Side-chain edits in a nanobody against a putative transcriptional regulator

The target was a putative transcriptional regulator with C-terminal CBS domains from Alphaproteobacteria, possibly represented here by a single domain.

Target sequence: MDMRKLVGRNARKIREKAGLTQEQLAEISGFSQQYISGLEKGRRNPTIVTLYELASALRVNHVELVRPDEQD

Starting nanobody (VHH) sequence: EVQLVESGGGLVQPGGSLRLSCAASGFTFSSYTMSWVRQAPGKGLEWIGRIRPDGSTHYNPSLKSLVTISRDNSKNTLYLQMNSLRAEDTATYYCAKLPEQDSDGEPIDGAKLYWGQGTTVTVSS

Backbone model:
């Protein structure tokens, strides 16, 4: 299991379910669009604090960003 | 302690106007970018726009003709003027304090996003 790819898939699904583009999430969260794009592609290794702050901006519990999916 | 308190919501008829306020405390208001975000019942978040310390603004293109964001640094207050309101503008409206970013584009260490409690606007005839 690659946890960075898992987090990336979860972040993308949650953002899309909320109806947000990467640019809009950037404007809401204070993260750059480039950071969000890299995170969703599994190219970033975020800290626990970073995950908490991103989840807060998406208005979900941070557990949802690390929740296992079927691709494990 | 950072506090953001929105006010000015209420019931308004279609075509009407409303001005929302966000009273800020616990930080140097004049130094930070502020934003407005809304959430309609059962819907996701919708970014409205942001305003920088120098007063420059950037808006969601779909809302640009309907809204104006302003700030009064002497009163530590953020404003959202809304005009020509429609039923689809019914939502809870939040102000937010945006964190400062590092060179990687994430909030610098110790910086975080702060939200107000929200104020509800209902547009109904």
């Amino acid at each position: 299991m690659d946890m960075r790819k898992l987090v990336g898939r979860n972040a993308r699904k949650i953002r899309e379910k909320a109806g947000l583009t990467q640019e809009q999430l950037a404007e809401i969260s204070g993260f750059s669009q480039q950071y969000i794009s890299g995170l969703e592609k599994g190219r970033r290794n975020p800290t626990i604090v970073t995950l908490y702050e991103l989840a807060s901006a998406l208005r979900v519990n941070h557990v949802e960003l690390v929740r296992p999916d079927e691709q494990d | 302690e950072v506090q953001l308190v929105e006010s000015g919501g209420g019931l308004v008829q279609p075509g009407g106007s409303l001005r929302l306020s966000c009273a800020a405390s616990g930080f140097t208001f004049s130094s930070y970018t502020m934003s407005w975000v809304r959430q309609a019942p059962g819907k996701g978040l919708e970014w409205i726009g942001r305003i920088r310390p120098d007063g420059s603004t950037h808006y969601n293109p779909s809302l640009k003709s309907l809204v104006t964001i302003s700030r009064d640094n002497s009163k530590n207050t953020l404003y959202l003027q809304m005009n020509s309101l429609r039923a689809e503008d019914t939502a809870t409206y939040y102000c937010a304090k945006l964190p400062e970013q590092d060179s990687d584009g994430e909030p610098i260490d110790g910086a975080k996003l702060y939200w107000g409690q929200g104020t509800t606007v209902t547009v109904s005839s």

The site included helical residues of the target, among them Ala18, Glu23, Gln24, Glu27, Ile28, Tyr35, Glu53, Ser56 and Ala57, and loop residues such as Gly30, Phe31, Arg44 and Arg59. All structures and binding outcomes described here were computed, and none was measured.

The binder's 125 residues were numbered sequentially, without an antibody numbering scheme. Each variant was compared with the reference, meaning the best design so far.

1. Binder Asp104 to Glu lengthened an acidic side chain in CDR3, the third antigen-binding loop. The aspartate's contacts were unknown, because the starting design could not be placed reliably on the target. The edit was predicted to be neutral for binding. The glutamate formed a salt bridge with target Arg44, but this pairing of opposite charges brought no evident advantage, and the reference stayed.

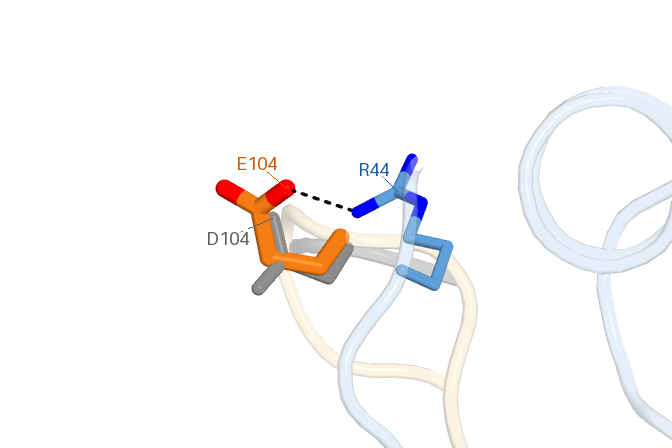
Binder Asp104 to Glu beside target Arg44, with the old side chain gray, the new one orange and target residues blue. Dashes in these pictures mark polar contacts in a single prediction; the description keeps to bonds found in a majority of the models.

2. Binder Leu98 to Gly removed a hydrophobic CDR3 side chain whose partners were likewise unknown. The short version was likely worse binding, and leucine was kept. The variant had no dependable placement either, so contacts could not explain the result. In general, glycine gives up packing surface and loosens a loop.

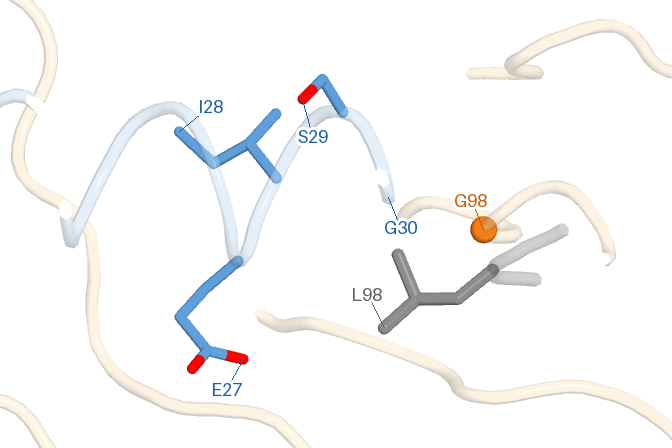
Binder Leu98 to Gly, with target Glu27, Ile28, Ser29 and Gly30.

3. Binder Glu106 to Leu exchanged a CDR3 acid, with no assignable contacts, for a hydrophobic residue. With the leucine in place, predicted binding stayed about level, and the edit was not retained. The binder's position remained uncertain, so removing this charge was apparently not enough to settle it.

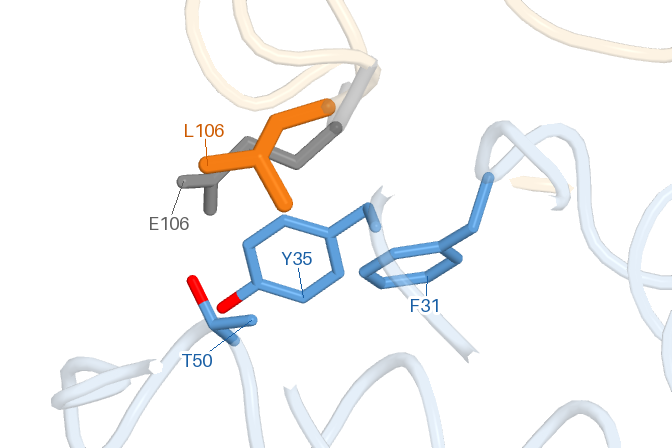
Binder Glu106 to Leu, with target Phe31, Tyr35 and Thr50.

4. Binder Lys112 to Gln replaced a positive charge in CDR3 with a neutral amide. What the lysine touched was unknown. The variant was predicted to be about as good a binder as the reference, which stayed unchanged. No trustworthy arrangement emerged to show what the glutamine did.

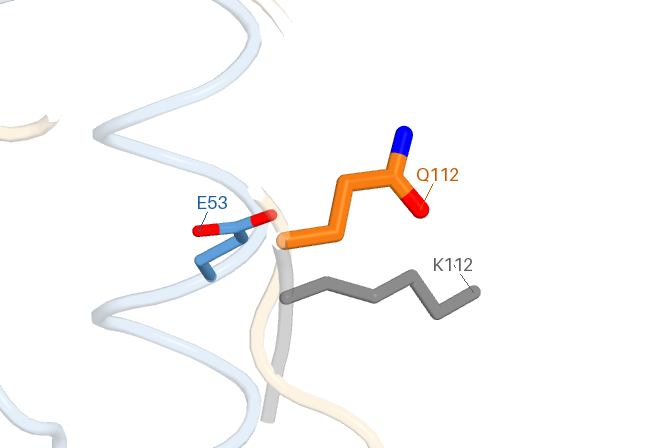
Binder Lys112 to Gln, with target Glu53.

5. Binder Gln101 to Arg and Lys112 to Leu changed two CDR3 residues that had no established contacts. In a word, the prediction was better, and by a large margin, so this variant became the reference. Arg101 formed a salt bridge with target Glu53, hydrogen-bonded to the backbone of target Ser29 and lay against target Gly30 and Phe31. Leu112 rested on target Glu53. Arginine's reach and charge plausibly anchored the loop while leucine added packing, but neither edit was tested alone.

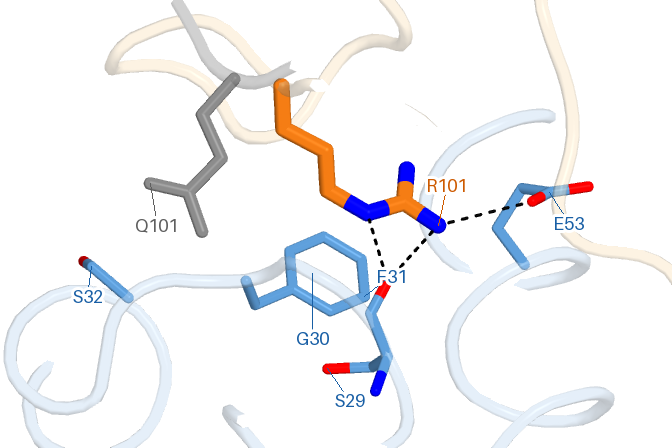
Binder Gln101 to Arg, with target Ser29, Gly30, Phe31 and Glu53.

6. Binder Pro99 to Tyr and Ser103 to Phe put aromatic rings into CDR3. Pro99 had grazed target Ser29, Gly30 and Glu53, while Ser103 had made a backbone hydrogen bond to target Arg44. The pair was predicted to be highly detrimental to binding and was dropped. The binder no longer had a reliable position. Lost proline rigidity or crowding by either ring could have been responsible.

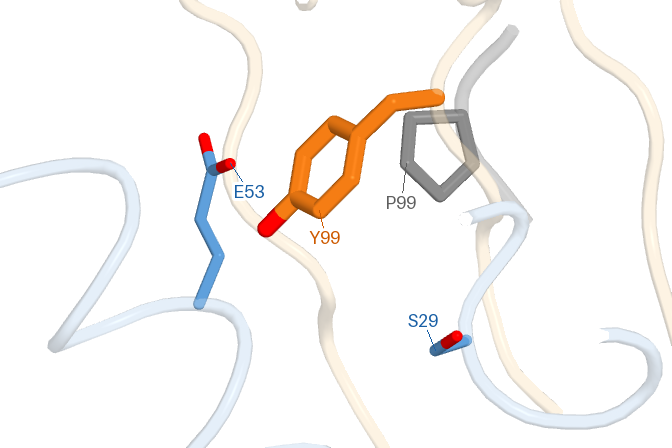
Binder Pro99 to Tyr, with target Ser29 and Glu53.

7. Binder His58 to Lys altered a CDR2 residue that had only brushed target Glu27. In short, binding was likely better, and the variant became the reference. Lys58 packed against target Glu27 and formed a salt bridge with it, although binder Ser103 lost its backbone hydrogen bond to target Arg44. Being longer and more consistently positive than histidine, lysine probably suited this acidic patch better.

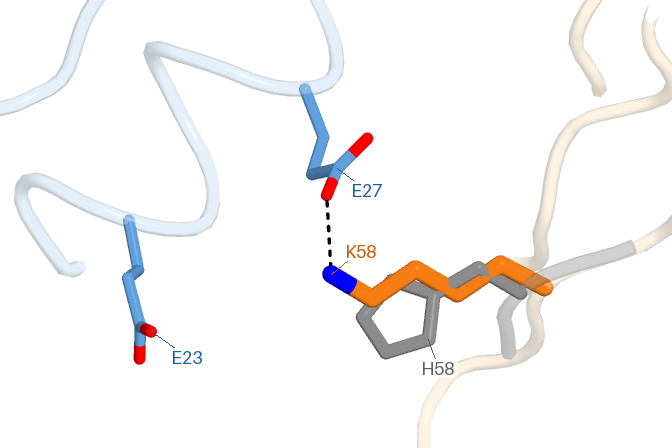
Binder His58 to Lys, with target Glu23 and Glu27.

8. Binder Arg50 to Pro changed another CDR2 residue in marginal contact with target Glu27. With proline in place, predicted binding fell sharply, and arginine was kept. The complex could no longer be modelled with confidence. So light a contact hardly explained the loss, but proline may have distorted the backbone as well as removing a positive charge near an acidic surface.

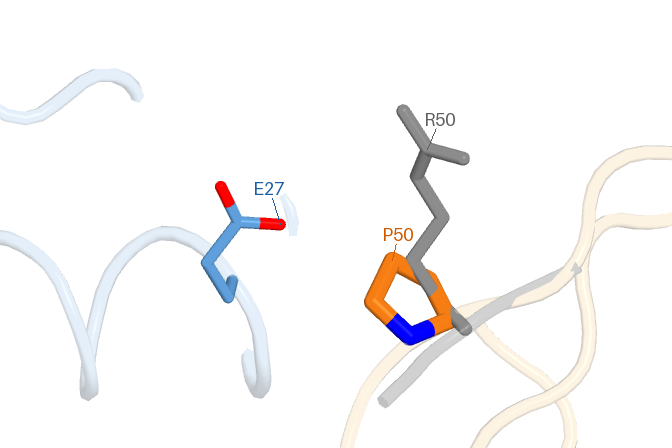
Binder Arg50 to Pro, with target Glu27.

9. Binder Leu98 to Ser and Ser103 to Tyr were combined in CDR3. Leu98 had packed against target Ile28, and Ser103 had skimmed target Tyr35 and Arg44. The variant was predicted to be a far worse binder than the reference and was set aside. It had no well-defined placement. Serine would offer Ile28 little hydrophobic surface, consistent with the earlier glycine result, though the bulky tyrosine may also have contributed.

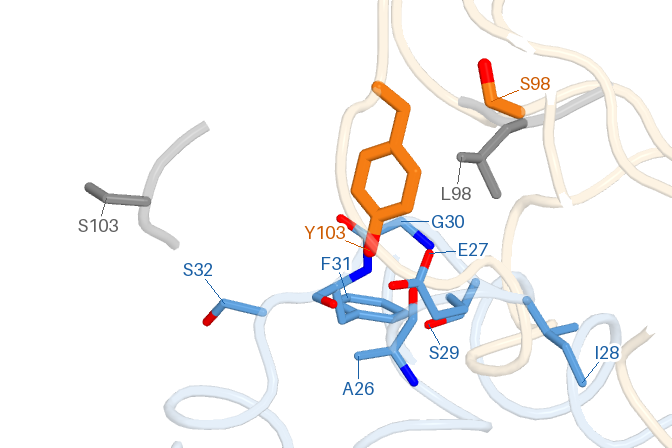
Binder Leu98 to Ser and Ser103 to Tyr, overlaid on the reference pose, with target Ala26 through Ser32.

10. Binder Ser103 to Arg introduced a long, positive side chain where serine had lightly touched target Tyr35 and Arg44. Summed up in a word, the prediction was neutral, and serine stayed. Arginine made the same faint contacts, which suggested that this side chain lay at the edge of the interface and contributed little.

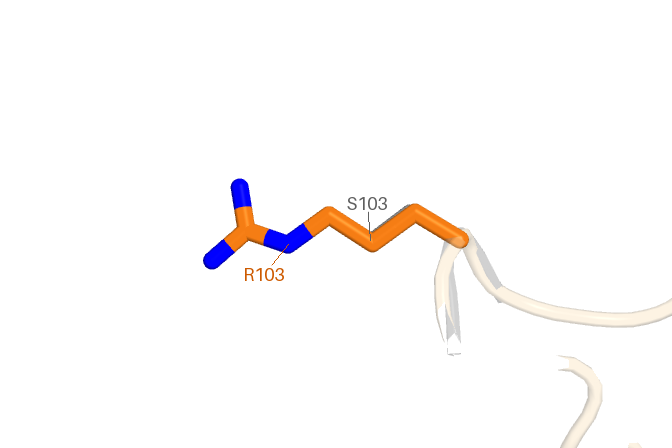
Binder Ser103 to Arg, with no target residue near enough to be drawn.

11. Binder Arg50 to Phe in CDR2 came with Gly105 to Ile in CDR3. Arg50 had just reached target Glu27, and Gly105 had grazed target Phe31, Tyr35 and Thr50. Together the edits were predicted to be very damaging to binding, and neither was kept. No reliable complex remained. Losing the charge at position 50, as with proline, or crowding the space beside the glycine might have been the cause.

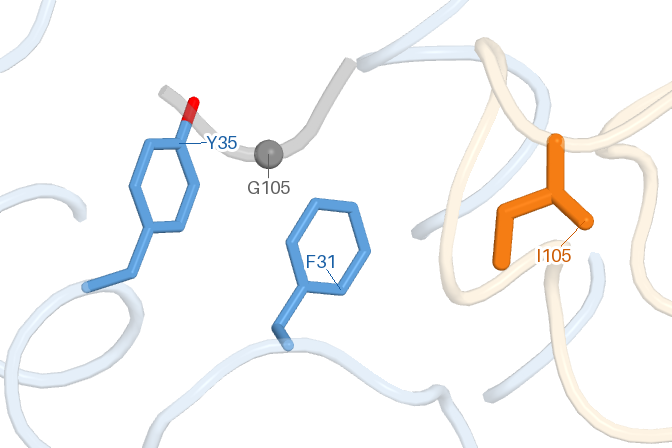
Binder Gly105 to Ile, overlaid on the reference pose, with target Phe31 and Tyr35.

12. Binder Pro107 to Trp and Leu113 to Ile both lay in CDR3. Pro107 had rested on target Val49. Leu113 had packed against target Ser56 and Ala57 and made a backbone hydrogen bond to target Glu53. The short verdict was likely much worse binding, so the reference held. The variant's placement was uncertain. Tryptophan may have reshaped the loop, or isoleucine, which branches closer to the backbone, may have fitted the target helix poorly.

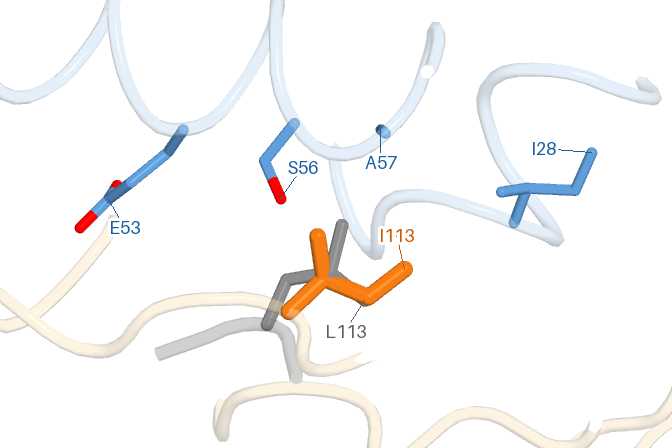
Binder Leu113 to Ile, with target Ile28, Glu53, Ser56 and Ala57.

13. Binder Asp104 to Thr replaced the CDR3 acid that formed a salt bridge with target Arg44 in the reference. With threonine in place, modelled binding fell, and the edit was rejected. Thr104 made no persistent contact with the target. The likely cost was a salt bridge lost with nothing gained in return, although threonine's branched shape may also have suited the loop less well.

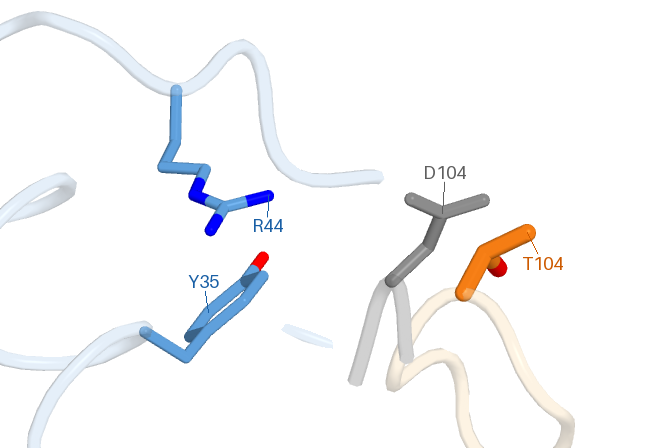
Binder Asp104 to Thr, with target Tyr35 and Arg44.

14. Binder Asp104 to Gly and Leu112 to Ile changed the salt-bridge partner of target Arg44 and a residue lying against target Glu53. The variant was computed to be a far worse binder than the reference and was discarded. Gly104 had no lasting contact, while Ile112 still met Glu53. Binder Lys58 gained a salt bridge with target Glu23, but binder Arg101, Glu106 and Leu113 lost packing against target Glu53, Thr47 and Ser56, respectively. This suggested a shift of CDR3, which either edit could have caused.

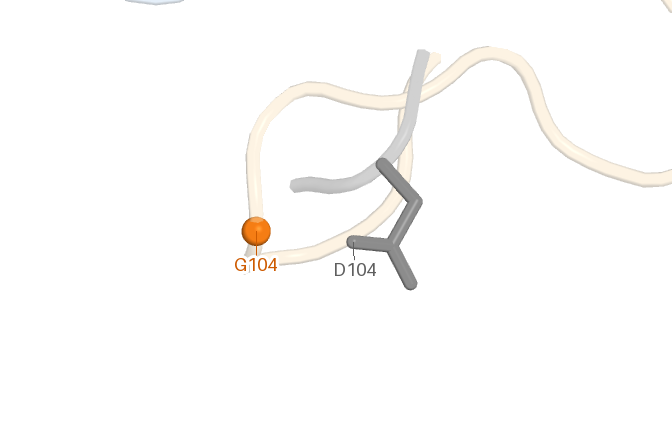
Binder Asp104 to Gly, with the reference overlaid on the variant's pose and no target residue near enough to be drawn.

15. Binder Leu98 to Ile and Asp104 to Asn changed a residue lying against target Ile28 and the salt-bridge partner of target Arg44. In a word, predicted binding was better, and both edits entered the reference. Ile98 kept the Ile28 contact, while Asn104 only brushed target Tyr35, Arg44 and Thr50. Elsewhere, binder Leu45 and Trp47 gained packing against target Ala18 and Gln24, respectively, and binder Arg50 gained a salt bridge with target Glu27, against which binder Lys58 no longer packed. The binder may have reseated in a way that outweighed the lost Arg44 bridge, but neither edit could be credited alone.

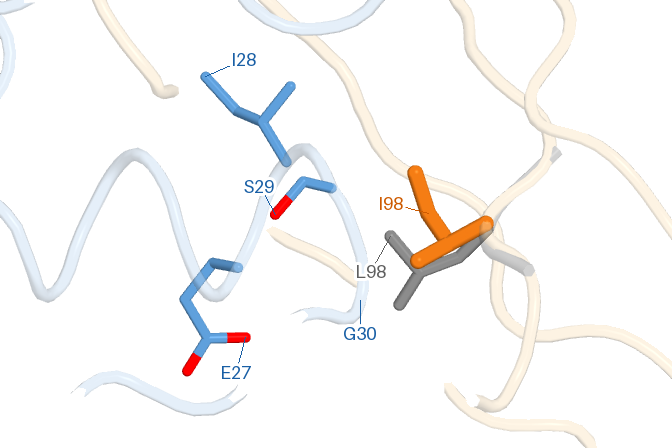
Binder Leu98 to Ile, with target Glu27, Ile28, Ser29 and Gly30.

16. Binder Ile98 to Gly and Arg101 to Phe were paired in CDR3. Ile98 had packed against target Ile28, while Arg101 had engaged target Ser29, Gly30 and Phe31 and formed a salt bridge with target Glu53. The edits were predicted to be strongly detrimental to binding and were not kept. The binder could not be placed dependably. Both plausibly mattered, since glycine has no side chain to pack and phenylalanine cannot replace arginine's charge or hydrogen bonding.

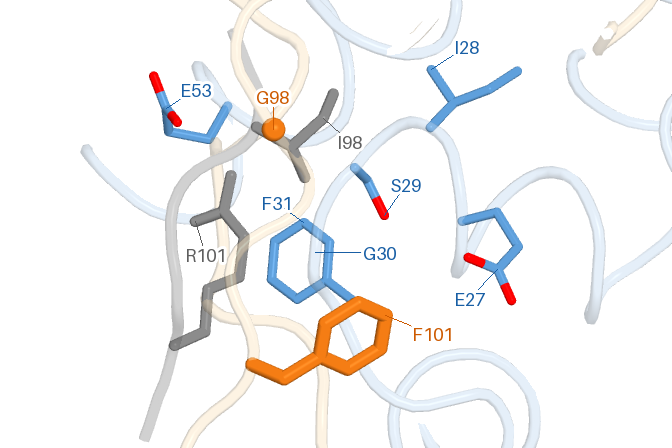
Binder Ile98 to Gly and Arg101 to Phe, overlaid on the reference pose, with target Glu27 through Phe31 and Glu53.

17. Binder Asn104 to Gly removed the side chain of a residue in glancing contact with target Tyr35, Arg44 and Thr50. The short version was likely no change in binding, and asparagine stayed. Glycine still grazed Tyr35 and Thr50. With the salt bridge already absent, the amide apparently added little.

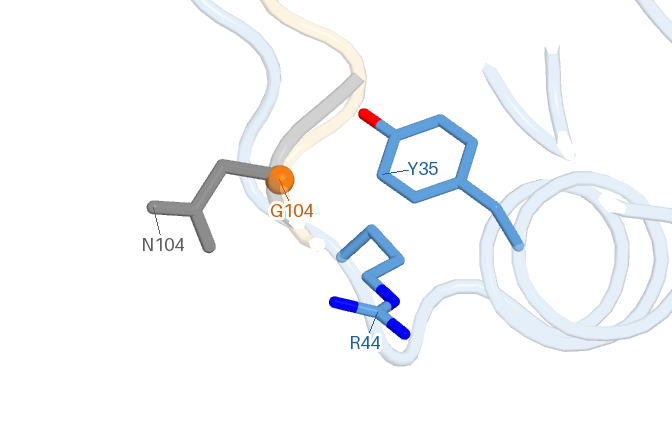
Binder Asn104 to Gly, with target Tyr35 and Arg44.

18. Binder Pro107 to Arg and Leu113 to Ser made CDR3 more polar. Pro107 had no consistent contact in this reference, whereas Leu113 lay against target Ser56 and Ala57 and made a backbone hydrogen bond to target Glu53. With both edits in place, expected binding fell steeply, and the reference stood. Arg107 packed against target Glu53 and formed a salt bridge with it, but Ser113 merely skimmed target Ser29. The new charge pair probably could not offset the lost leucine contacts, though the edits were not separated.

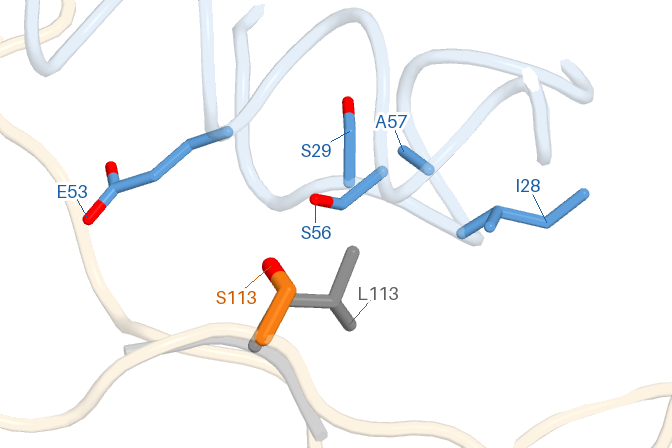
Binder Leu113 to Ser, with target Ile28, Ser29, Glu53, Ser56 and Ala57.

The best design overall was variant 15, which carried His58 to Lys, Leu98 to Ile, Gln101 to Arg, Asp104 to Asn and Lys112 to Leu. It was predicted to bind far better than the start, and its interface was modelled with confidence.

Final sequence: EVQLVESGGGLVQPGGSLRLSCAASGFTFSSYTMSWVRQAPGKGLEWIGRIRPDGSTKYNPSLKSLVTISRDNSKNTLYLQMNSLRAEDTATYYCAKIPERDSNGEPIDGALLYWGQGTTVTVSS

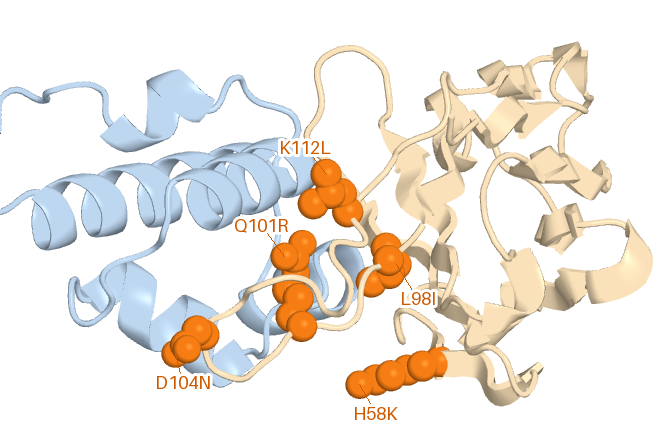
The whole final complex, with the target pale blue, the binder pale orange and side chains that differ from the start as orange spheres.

Against this target, the predictions favored positive side chains facing its acids. Binder Arg101 paired with target Glu53, with binder Leu112 packed alongside. Binder Arg50 and Lys58 paired with target Glu27, and the lysine also reached target Glu23.

The favored design also supplied hydrophobic packing. Binder Ile98 and framework residues Val37, Trp47 and Trp115 surrounded target Ile28, while binder Leu113 covered target Ser56 and Ala57. Binder Leu45 lay against target Ala18, Leu20, Leu58 and Arg59, and binder Tyr94 also met Arg59, although no framework position was tested by editing. Binder Glu106 added hydrogen bonds to target Thr47 and Thr50.

The predictions tolerated arginine at binder position 103, while position 104 depended on context: threonine was worse than the bridging aspartate, yet glycine later matched asparagine. They disfavored glycine at 98 and proline at 50. On the less direct evidence of paired edits, they also argued against replacing binder Arg101 or Leu113, placing aromatic rings at 99, 103 or 107, or adding bulk at 105.